The target is a tetratricopeptide repeat group 5 domain-containing protein from a marine sediment metagenome, and the sequence used here may be just one domain of it. The site is mostly helical, with hydrophobic side chains set among charged ones, many of them acidic. The binder is a 123-residue nanobody.

Target sequence: MPNLTEQKRKANELRKAGNCKEALLLYRNLWKETGDKFDGAGFLHCLRKLELFDEAIVLADELIVKYPNFQNAFFVLIDSNYS

Starting nanobody: QVQLQESGGGLVQAGSSLRLACAATGSIFSIMRMGWYRQAPGKQRGMVAIIHFFGTIIYADSVKGRFTISRDNAKNTVYLQMNSLKPEDTATYYCHARILNRVGGIVVIEDYWGQGTQVTVSS

In silico complex, binder last:
């Protein structure tokens, strides 16, 4: 298994290239292992781009509790309520 | 609907351990978080421990190192292992669950509470 630094680099490259399907797999593990807000933001971004709105709502709830000032989580929650 | 069934409370001496369990049953699409809150007489209900769907765990400062929350996803059950109990831990302990459900394609987010289980720690 690649180390977490390499996983972060690869996840960010995949996301920026528009390959959120592969990036999601890495961000899911990164969030579990690190709990870092930027890994959470990448995870949430990919869930939204892939239209996985149920998972995005669940993650947004978790992000709000851990990082109360994380405004993108509120935006995702609102969008998913209109789906 | 969803029902939360708590178990494991009781009267113990200081320094003892207890394990609480809370099982969620009913119409459940996804459990966003489950956890434990407690309320002593004359005090507000306060968070003790929460476990989130993707694995984040949050503890109140007063219980860190003594209490451990865990879950069994197959049973939709959360546990609270309470070690090194103190008289200050005396309270009614309430299970809480925040549930994501879908009703006809519409997302519904609901909060459920258990009836409470008494934990009493004597000196």
């Amino acid at each position: 298994m690649p180390n977490l630094t390499e996983q972060k680099r690869k996840a960010n490259e995949l996301r920026k290239a528009g390959n959120c399907k592969e990036a999601l797999l890495l961000y899911r593990n990164l969030w579990k292992e690190t709990g870092d807000k930027f890994d959470g933001a990448g995870f949430l971004h990919c869930l939204r781009k892939l239209e996985l709105f149920d998972e995005a709502i669940v993650l947004a709830d978790e992000l709000i509790v851990k990082y109360p000032n994380f405004q993108n989580a509120f935006f995702v929650l609102i969008d998913s309520n209109y789906s | 609907q969803v029902q939360l069934q708590e178990s494991g409370g009781g009267l113990v001496q200081a320094g003892s351990s207890l394990r609480l369990a809370c099982a969620a049953t009913g119409s459940i699409f996804s459990i966003m978080r489950m956890g434990w809150y407690r309320q002593a007489p004359g005090k507000q209900r306060g968070m003790v421990a929460i476990i989130h769907f993707f694995g984040t765990i949050i503890y109140a400062d007063s219980v860190k190192g003594r209490f451990t929350i865990s879950r069994d996803n197959a049973k939709n059950t959360v546990y609270l292992q309470m070690n090194s109990l103190k008289p200050e831990d005396t309270a009614t302990y309430y299970c809480h669950a925040r549930i994501l459900n879908r009703v006809g394609g519409i997302v519904v987010i609901e909060d459920y509470w258990g009836q409470g289980t008494q934990v009493t720690v004597s000196s």

Every structure and every effect on binding here is a computer prediction, with nothing measured. Numbering runs sequentially along each chain, without an antibody scheme.

At the start, the binder's CDR2 loop rests Phe54 against target Phe43, Glu55, Val58 and Leu59. Binder Arg33 in CDR1 and Arg98 in CDR3 form salt bridges with target Asp61, while binder Arg102 pairs with target Asp54. Each step changes binder residues in the running best, and only improvements carry forward.

With Phe54 to Asn, the binder is predicted to hold the target more loosely. The model cannot place this variant with confidence. A small polar amide is probably a poor substitute for a ring that lies against hydrophobic target residues.

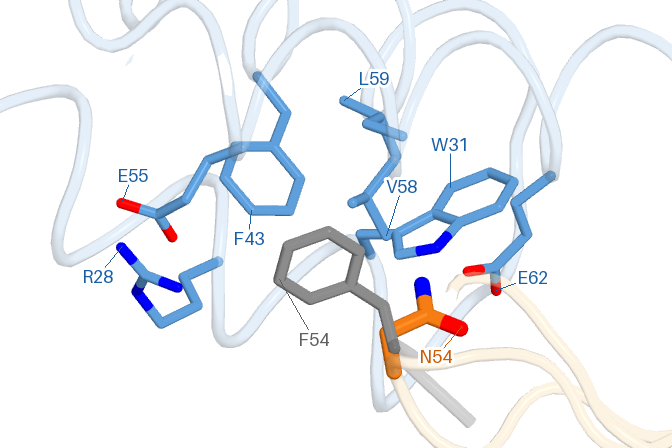
Phe54 to Asn, overlaid on the earlier pose, with the old side chain gray, the new one orange and target residues, including Phe43, Val58 and Leu59, blue. Dashes in these pictures mark polar contacts in a single prediction; the description keeps to bonds found in a majority of the models.

The variant with Met32 to Asp, Arg33 to Gly and Thr56 to Ser is expected to engage less strongly than the running best. No reliable pose emerges. Met32 had packed against target Ile57, Val58 and Asp61, so putting an acid there while removing Arg33's salt bridge may leave like charges facing each other.

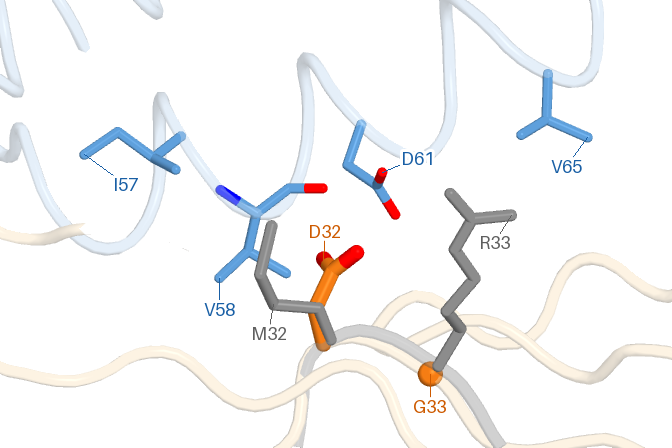
Met32 to Asp and Arg33 to Gly, overlaid on the earlier pose beside target Ile57, Val58 and Asp61.

If Phe53 to Tyr, Phe54 to Asn and Thr56 to Val are applied, predicted binding goes down. The binder's placement is again uncertain. Asn54 already hurts alone, and valine cannot keep Thr56's side-chain hydrogen bond to target Glu62. The effect of the tyrosine cannot be separated out.

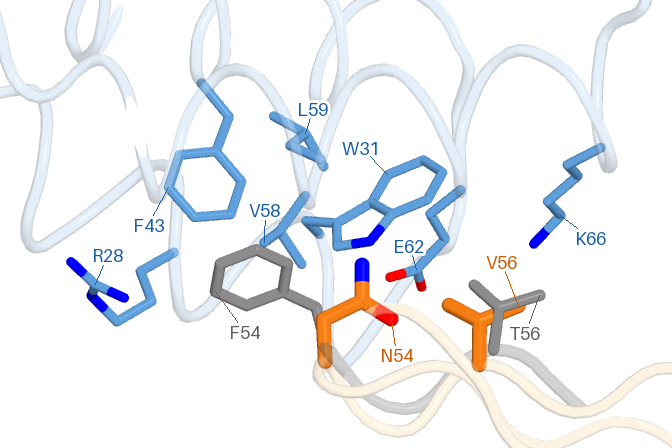
Phe54 to Asn and Thr56 to Val, overlaid on the earlier pose near target Trp31, Phe43 and Glu62.

The computed effect of Ser30 to Asp, Arg98 to Gly and Leu100 to Phe is a reduction in binding. There is no trustworthy pose to inspect. Plausible costs include losing Arg98's salt bridge to target Asp61 and disturbing Leu100's fit against target Ile57.

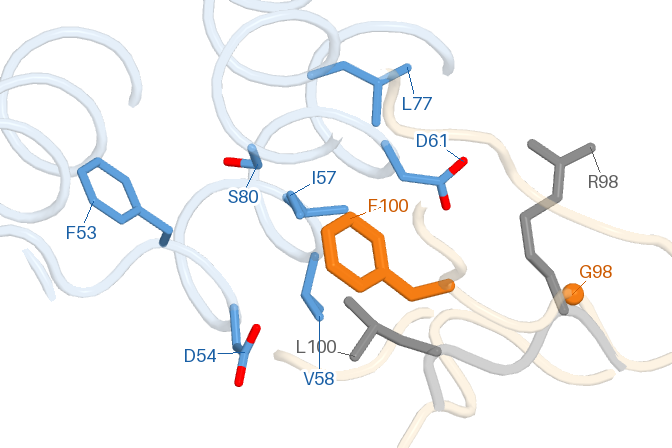
Leu100 to Phe and Arg98 to Gly, overlaid on the earlier pose by target Asp54, Ile57 and Asp61.

With Arg33 to Gly, Phe54 to Met and Gly55 to Arg, the modelled grip is looser. The variant finds no convincing position. It gives up a salt bridge and the aromatic ring, and adds bulk where glycine grazed target Glu62, so any of the three could contribute.

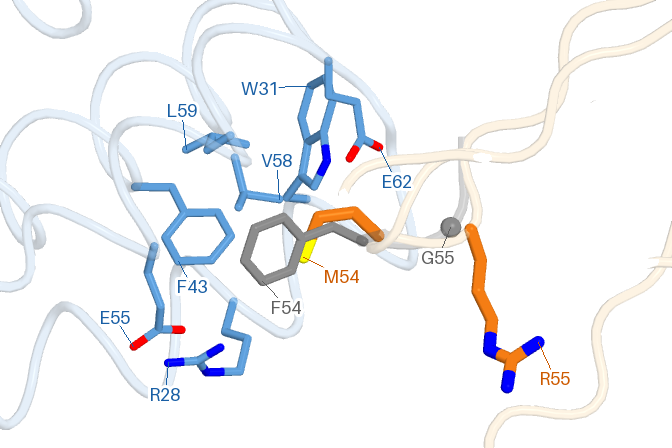
Phe54 to Met and Gly55 to Arg, overlaid on the earlier pose near target Phe43, Leu59 and Glu62.

The Ile58 to Thr variant is predicted to engage far more strongly, and replaces the starting design as the running best. Isoleucine only brushes target Val65, and threonine brushes both Val65 and Lys66. Binder Thr56 gains packing on target Trp31 but loses a backbone hydrogen bond to target Glu62, and binder Arg102 loses packing on target Asp54. A small polar group may suit the lysine's neighborhood, but these contacts do not explain so large a gain.

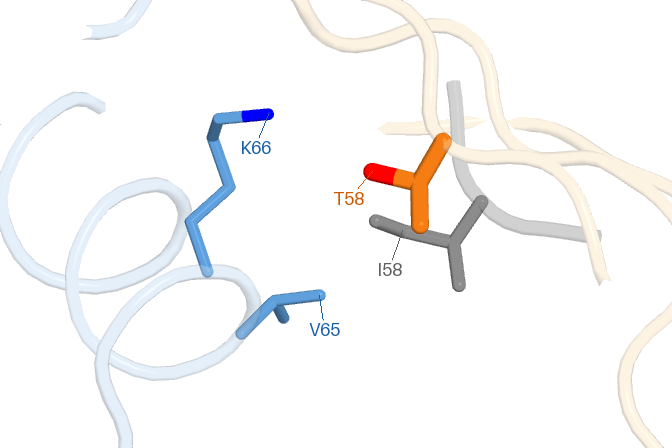
Ile58 to Thr beside target Val65 and Lys66.

If Ile109 to Leu is applied, expected binding drops sharply. This CDR3 isoleucine lies against target Tyr82, whereas the leucine variant cannot be placed reliably. Why moving one branch of a side chain costs so much is unclear.

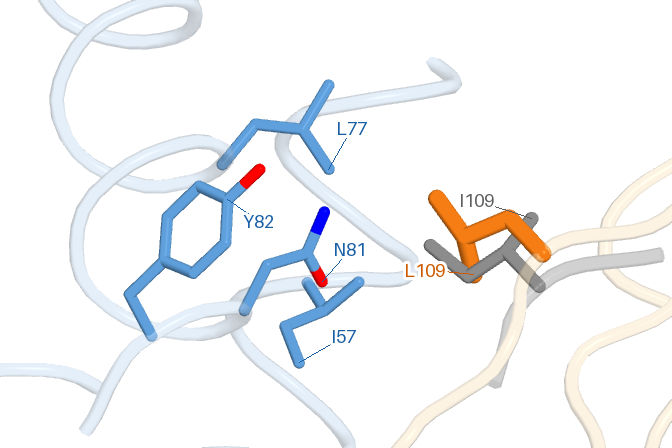
Ile109 to Leu with target Ile57, Leu77, Asn81 and Tyr82.

The predicted effect of Phe54 to Leu is a large reduction in binding. Leucine keeps the packing on target Glu55, Val58, Leu59 and Glu62, and the backbone hydrogen bond to Glu62, but loses target Phe43. Being hydrophobic seems insufficient here: the ring's reach or its aromatic contact probably matters.

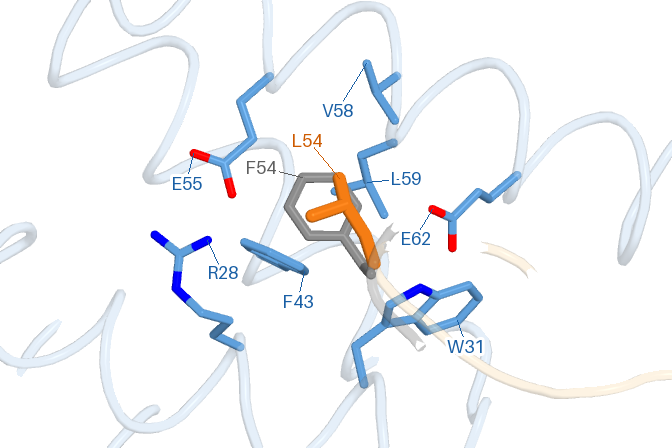
Phe54 to Leu among target Phe43, Glu55, Val58, Leu59 and Glu62.

With Phe29 to Lys, Thr56 to Asn and Ile106 to Asn, the binder is predicted to bind more tightly, and all three carry forward. In CDR1, Lys29 forms a salt bridge with target Asp54, which phenylalanine hardly reached. Asn56 trades threonine's packing on target Trp31 and hydrogen bond to target Glu62 for a hydrogen bond to the Trp31 backbone. Binder Phe53 gains a backbone hydrogen bond to Glu62, while position 106 has no lasting contact either way. The new polar links may share the credit.

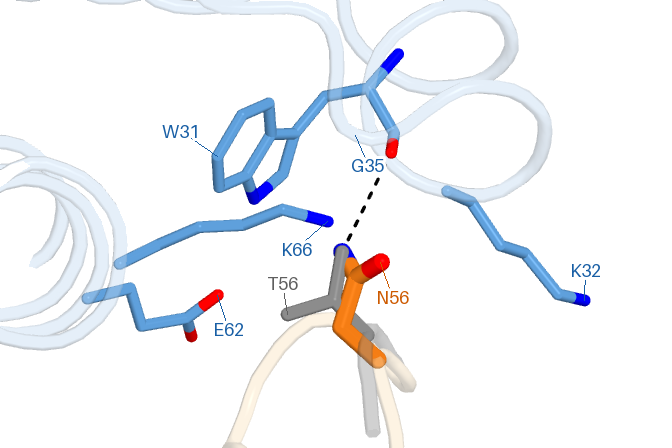
Thr56 to Asn near target Trp31, Lys32, Glu62 and Lys66.

The variant with Lys29 to Ser, Ser30 to Gly and His52 to Leu engages more strongly in the model and becomes the running best. The new salt bridge disappears, so it seems dispensable, and neither Ser29 nor Gly30 holds a contact. Leu52 keeps histidine's packing on target Glu62 and extends it to Lys66. Binder Asn56 gains hydrogen bonds to target Lys66 and the Lys32 backbone, and binder Arg33 settles against target Val65. A better-seated CDR2 may outweigh the lost charge pair.

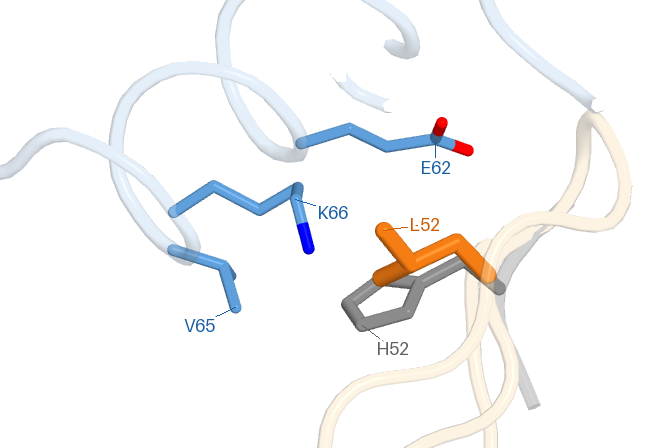
His52 to Leu with target Glu62, Val65 and Lys66.

If Ile57 to Glu, Asn106 to Ile and Ile109 to Leu are applied, predicted binding stays about flat, so none is kept. Glu57 makes a backbone hydrogen bond to target Lys66 as binder Thr58 loses its own bond to that lysine, perhaps an even trade. Ile106 skims target Asn81, and Leu109 skims target Ile57 and Leu77. The earlier cost of Leu109 seems to depend on context.

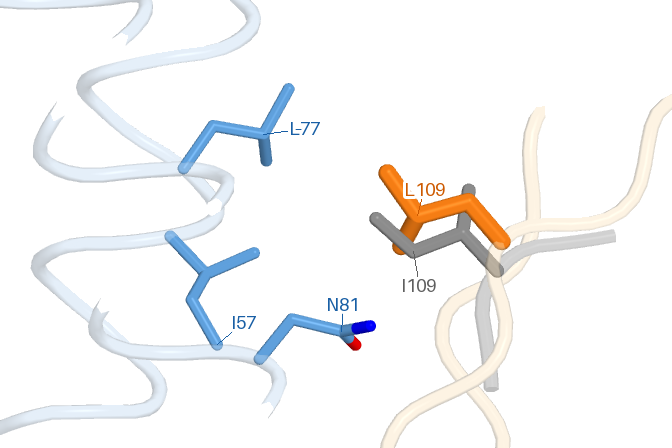
Ile109 to Leu near target Ile57, Leu77 and Asn81.

The modelled effect of Leu52 to Val, Phe53 to Trp and Asn56 to Arg is a steep reduction in binding. No dependable pose results. Valine may fall short of target Glu62 and Lys66, and arginine replaces Asn56's hydrogen-bonding amide with a positive charge near target Lys32 and Lys66, which could repel it.

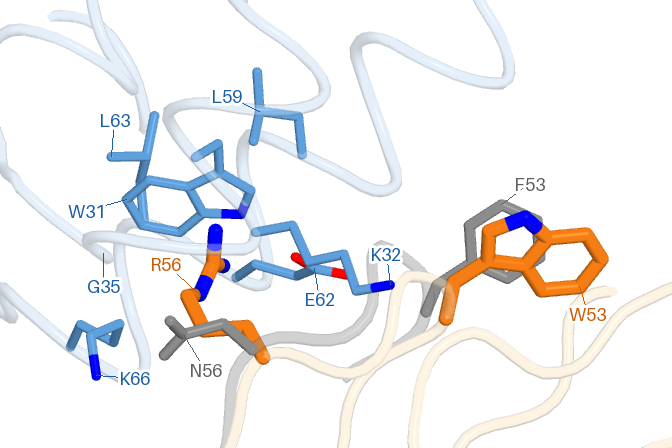
Asn56 to Arg and Phe53 to Trp, overlaid on the earlier pose by target Lys32, Glu62 and Lys66.

With Phe53 to Lys, Ile57 to Glu and Gly105 to Gln, computed binding is tighter, giving a new running best. Lys53 preserves the packing on target Val58 and the backbone hydrogen bond to target Glu62. Glu57 only grazes target Lys66, and Gln105 newly brushes target Asn81 and Ser83. Binder Gly55 and Asn56 gain backbone hydrogen bonds to target Glu62 and Lys66 respectively, though some packing on target Trp31 and Lys66 goes. Those bonds and better-matched charges may both help.

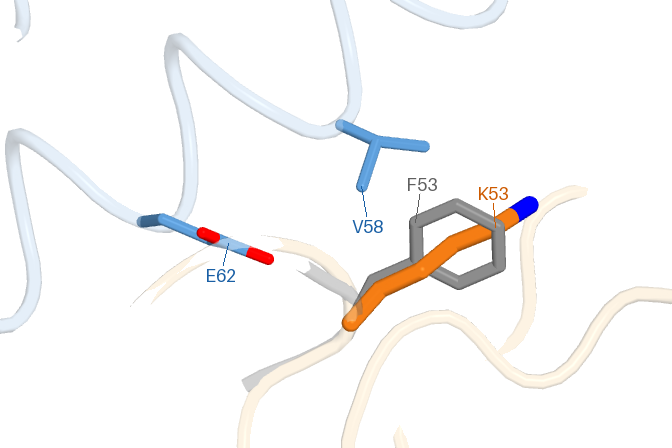
Phe53 to Lys beside target Val58 and Glu62.

The variant with Lys53 to Phe, Arg102 to Leu and Gln105 to Gly is expected to engage far less strongly. Position 53 keeps its contacts, but Leu102 loses arginine's packing and salt bridge with target Asp54, and position 105 loses its light touch. The binder shifts, giving up the two new backbone hydrogen bonds and Phe54's packing on target Val58. The missing arginine is a reasonable suspect, though this step does not isolate it.

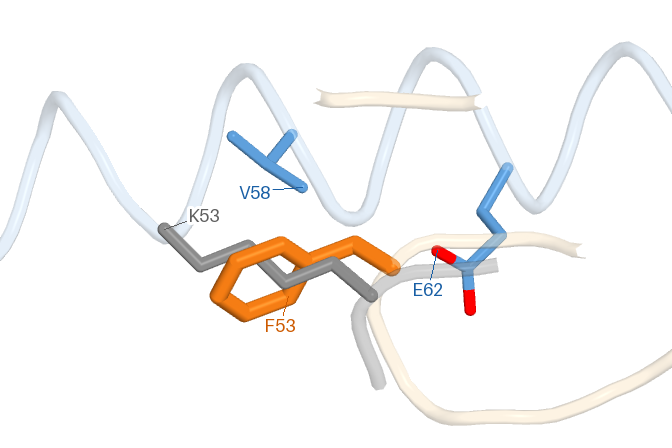
Lys53 to Phe beside target Val58 and Glu62.

If Asn56 to Ser, Leu100 to Arg and Gln105 to Glu are applied, predicted binding is about level, and the running best stands. Ser56 retains only the backbone hydrogen bond to target Lys66, and Glu105 makes no stable contact. Arg100 still lies on target Ile57 and adds a salt bridge to target Asp54, while binder Met32 and Arg33 gain packing. Gains and losses may cancel.

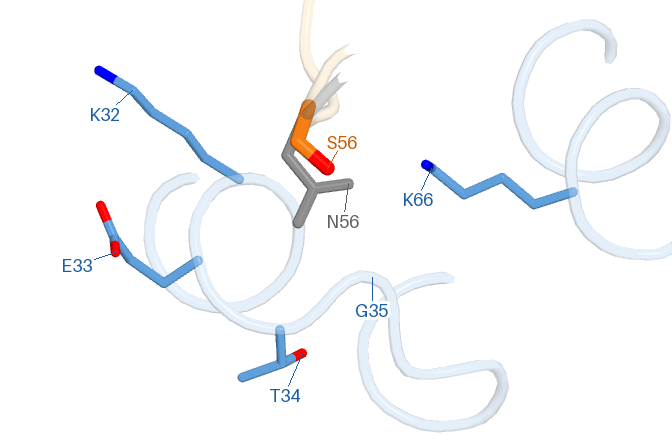
Asn56 to Ser near target Lys32, Gly35 and Lys66.

The computed effect of Arg33 to Lys is a large reduction in binding. Lysine keeps the salt bridge to target Asp61 but loses the packing on target Val65, and binder Gly55 and Asn56 lose their backbone hydrogen bonds to the target. Arginine's broad, flat tip probably supplies a fit that charge alone cannot.

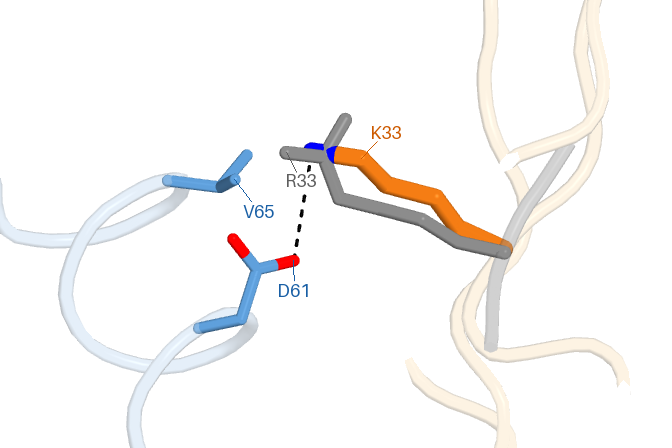
Arg33 to Lys with target Asp61 and Val65.

With Lys53 to Trp, the binder is predicted to bind much like the running best, so lysine stays. Both residues lie against target Val58 and make the backbone hydrogen bond to target Glu62, suggesting that quite different side chains can do this job.

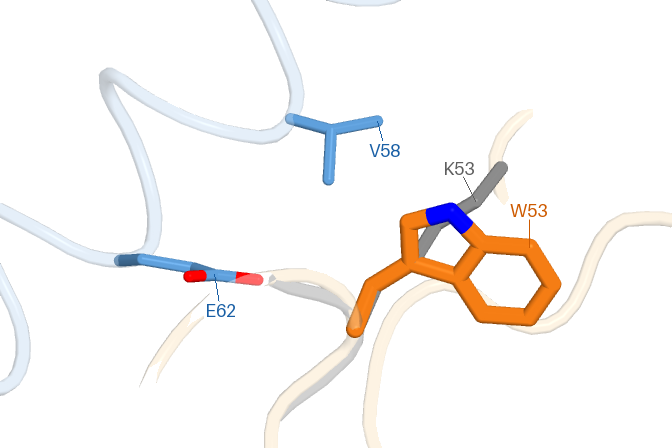
Lys53 to Trp beside target Val58 and Glu62.

The best design overall carries Ser29, Gly30, Leu52, Lys53, Asn56, Glu57, Thr58, Gln105 and Asn106 in place of the starting residues. Its interface is modelled with confidence, and it is predicted to bind far better than the start.

Final nanobody: QVQLQESGGGLVQAGSSLRLACAATGSISGIMRMGWYRQAPGKQRGMVAIILKFGNETYADSVKGRFTISRDNAKNTVYLQMNSLKPEDTATYYCHARILNRVGQNVVIEDYWGQGTQVTVSS

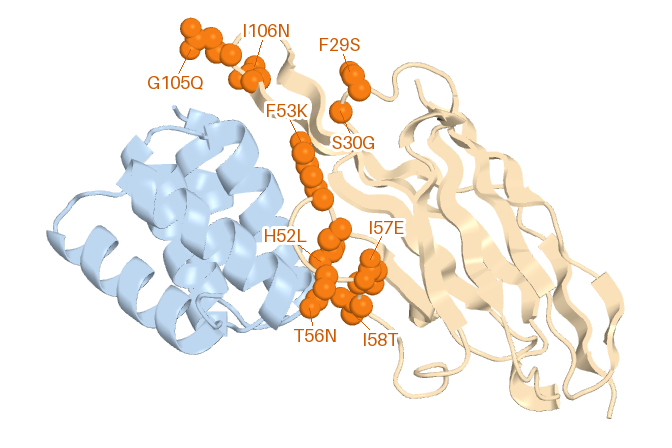
The final complex, with the target pale blue, the binder pale orange and side chains that differ from the start as orange spheres.

For this target, the predictions favor an aromatic anchor supported by arginines. Keep binder Phe54 against target Phe43, Val58 and Leu59, with binder Arg33 and Arg98 at target Asp61 and binder Arg102 at target Asp54. Hydrophobic Met32, Leu100 and Val107 on the binder cover target Val58 and Ile57. Among these, only Phe54 and Arg33 are backed by single changes.

Around the anchor, the predictions favor a CDR2 that packs and hydrogen-bonds along target Glu62, Val65 and Lys66. Binder Thr58 is the clearest gain, Leu52 and Asn56 arrive in favorable combinations, and position 53 accepts lysine or tryptophan. They argue against shrinking Phe54, swapping Arg33 even for lysine and, more tentatively, removing the other interface arginines or placing a long positive side chain at binder position 56.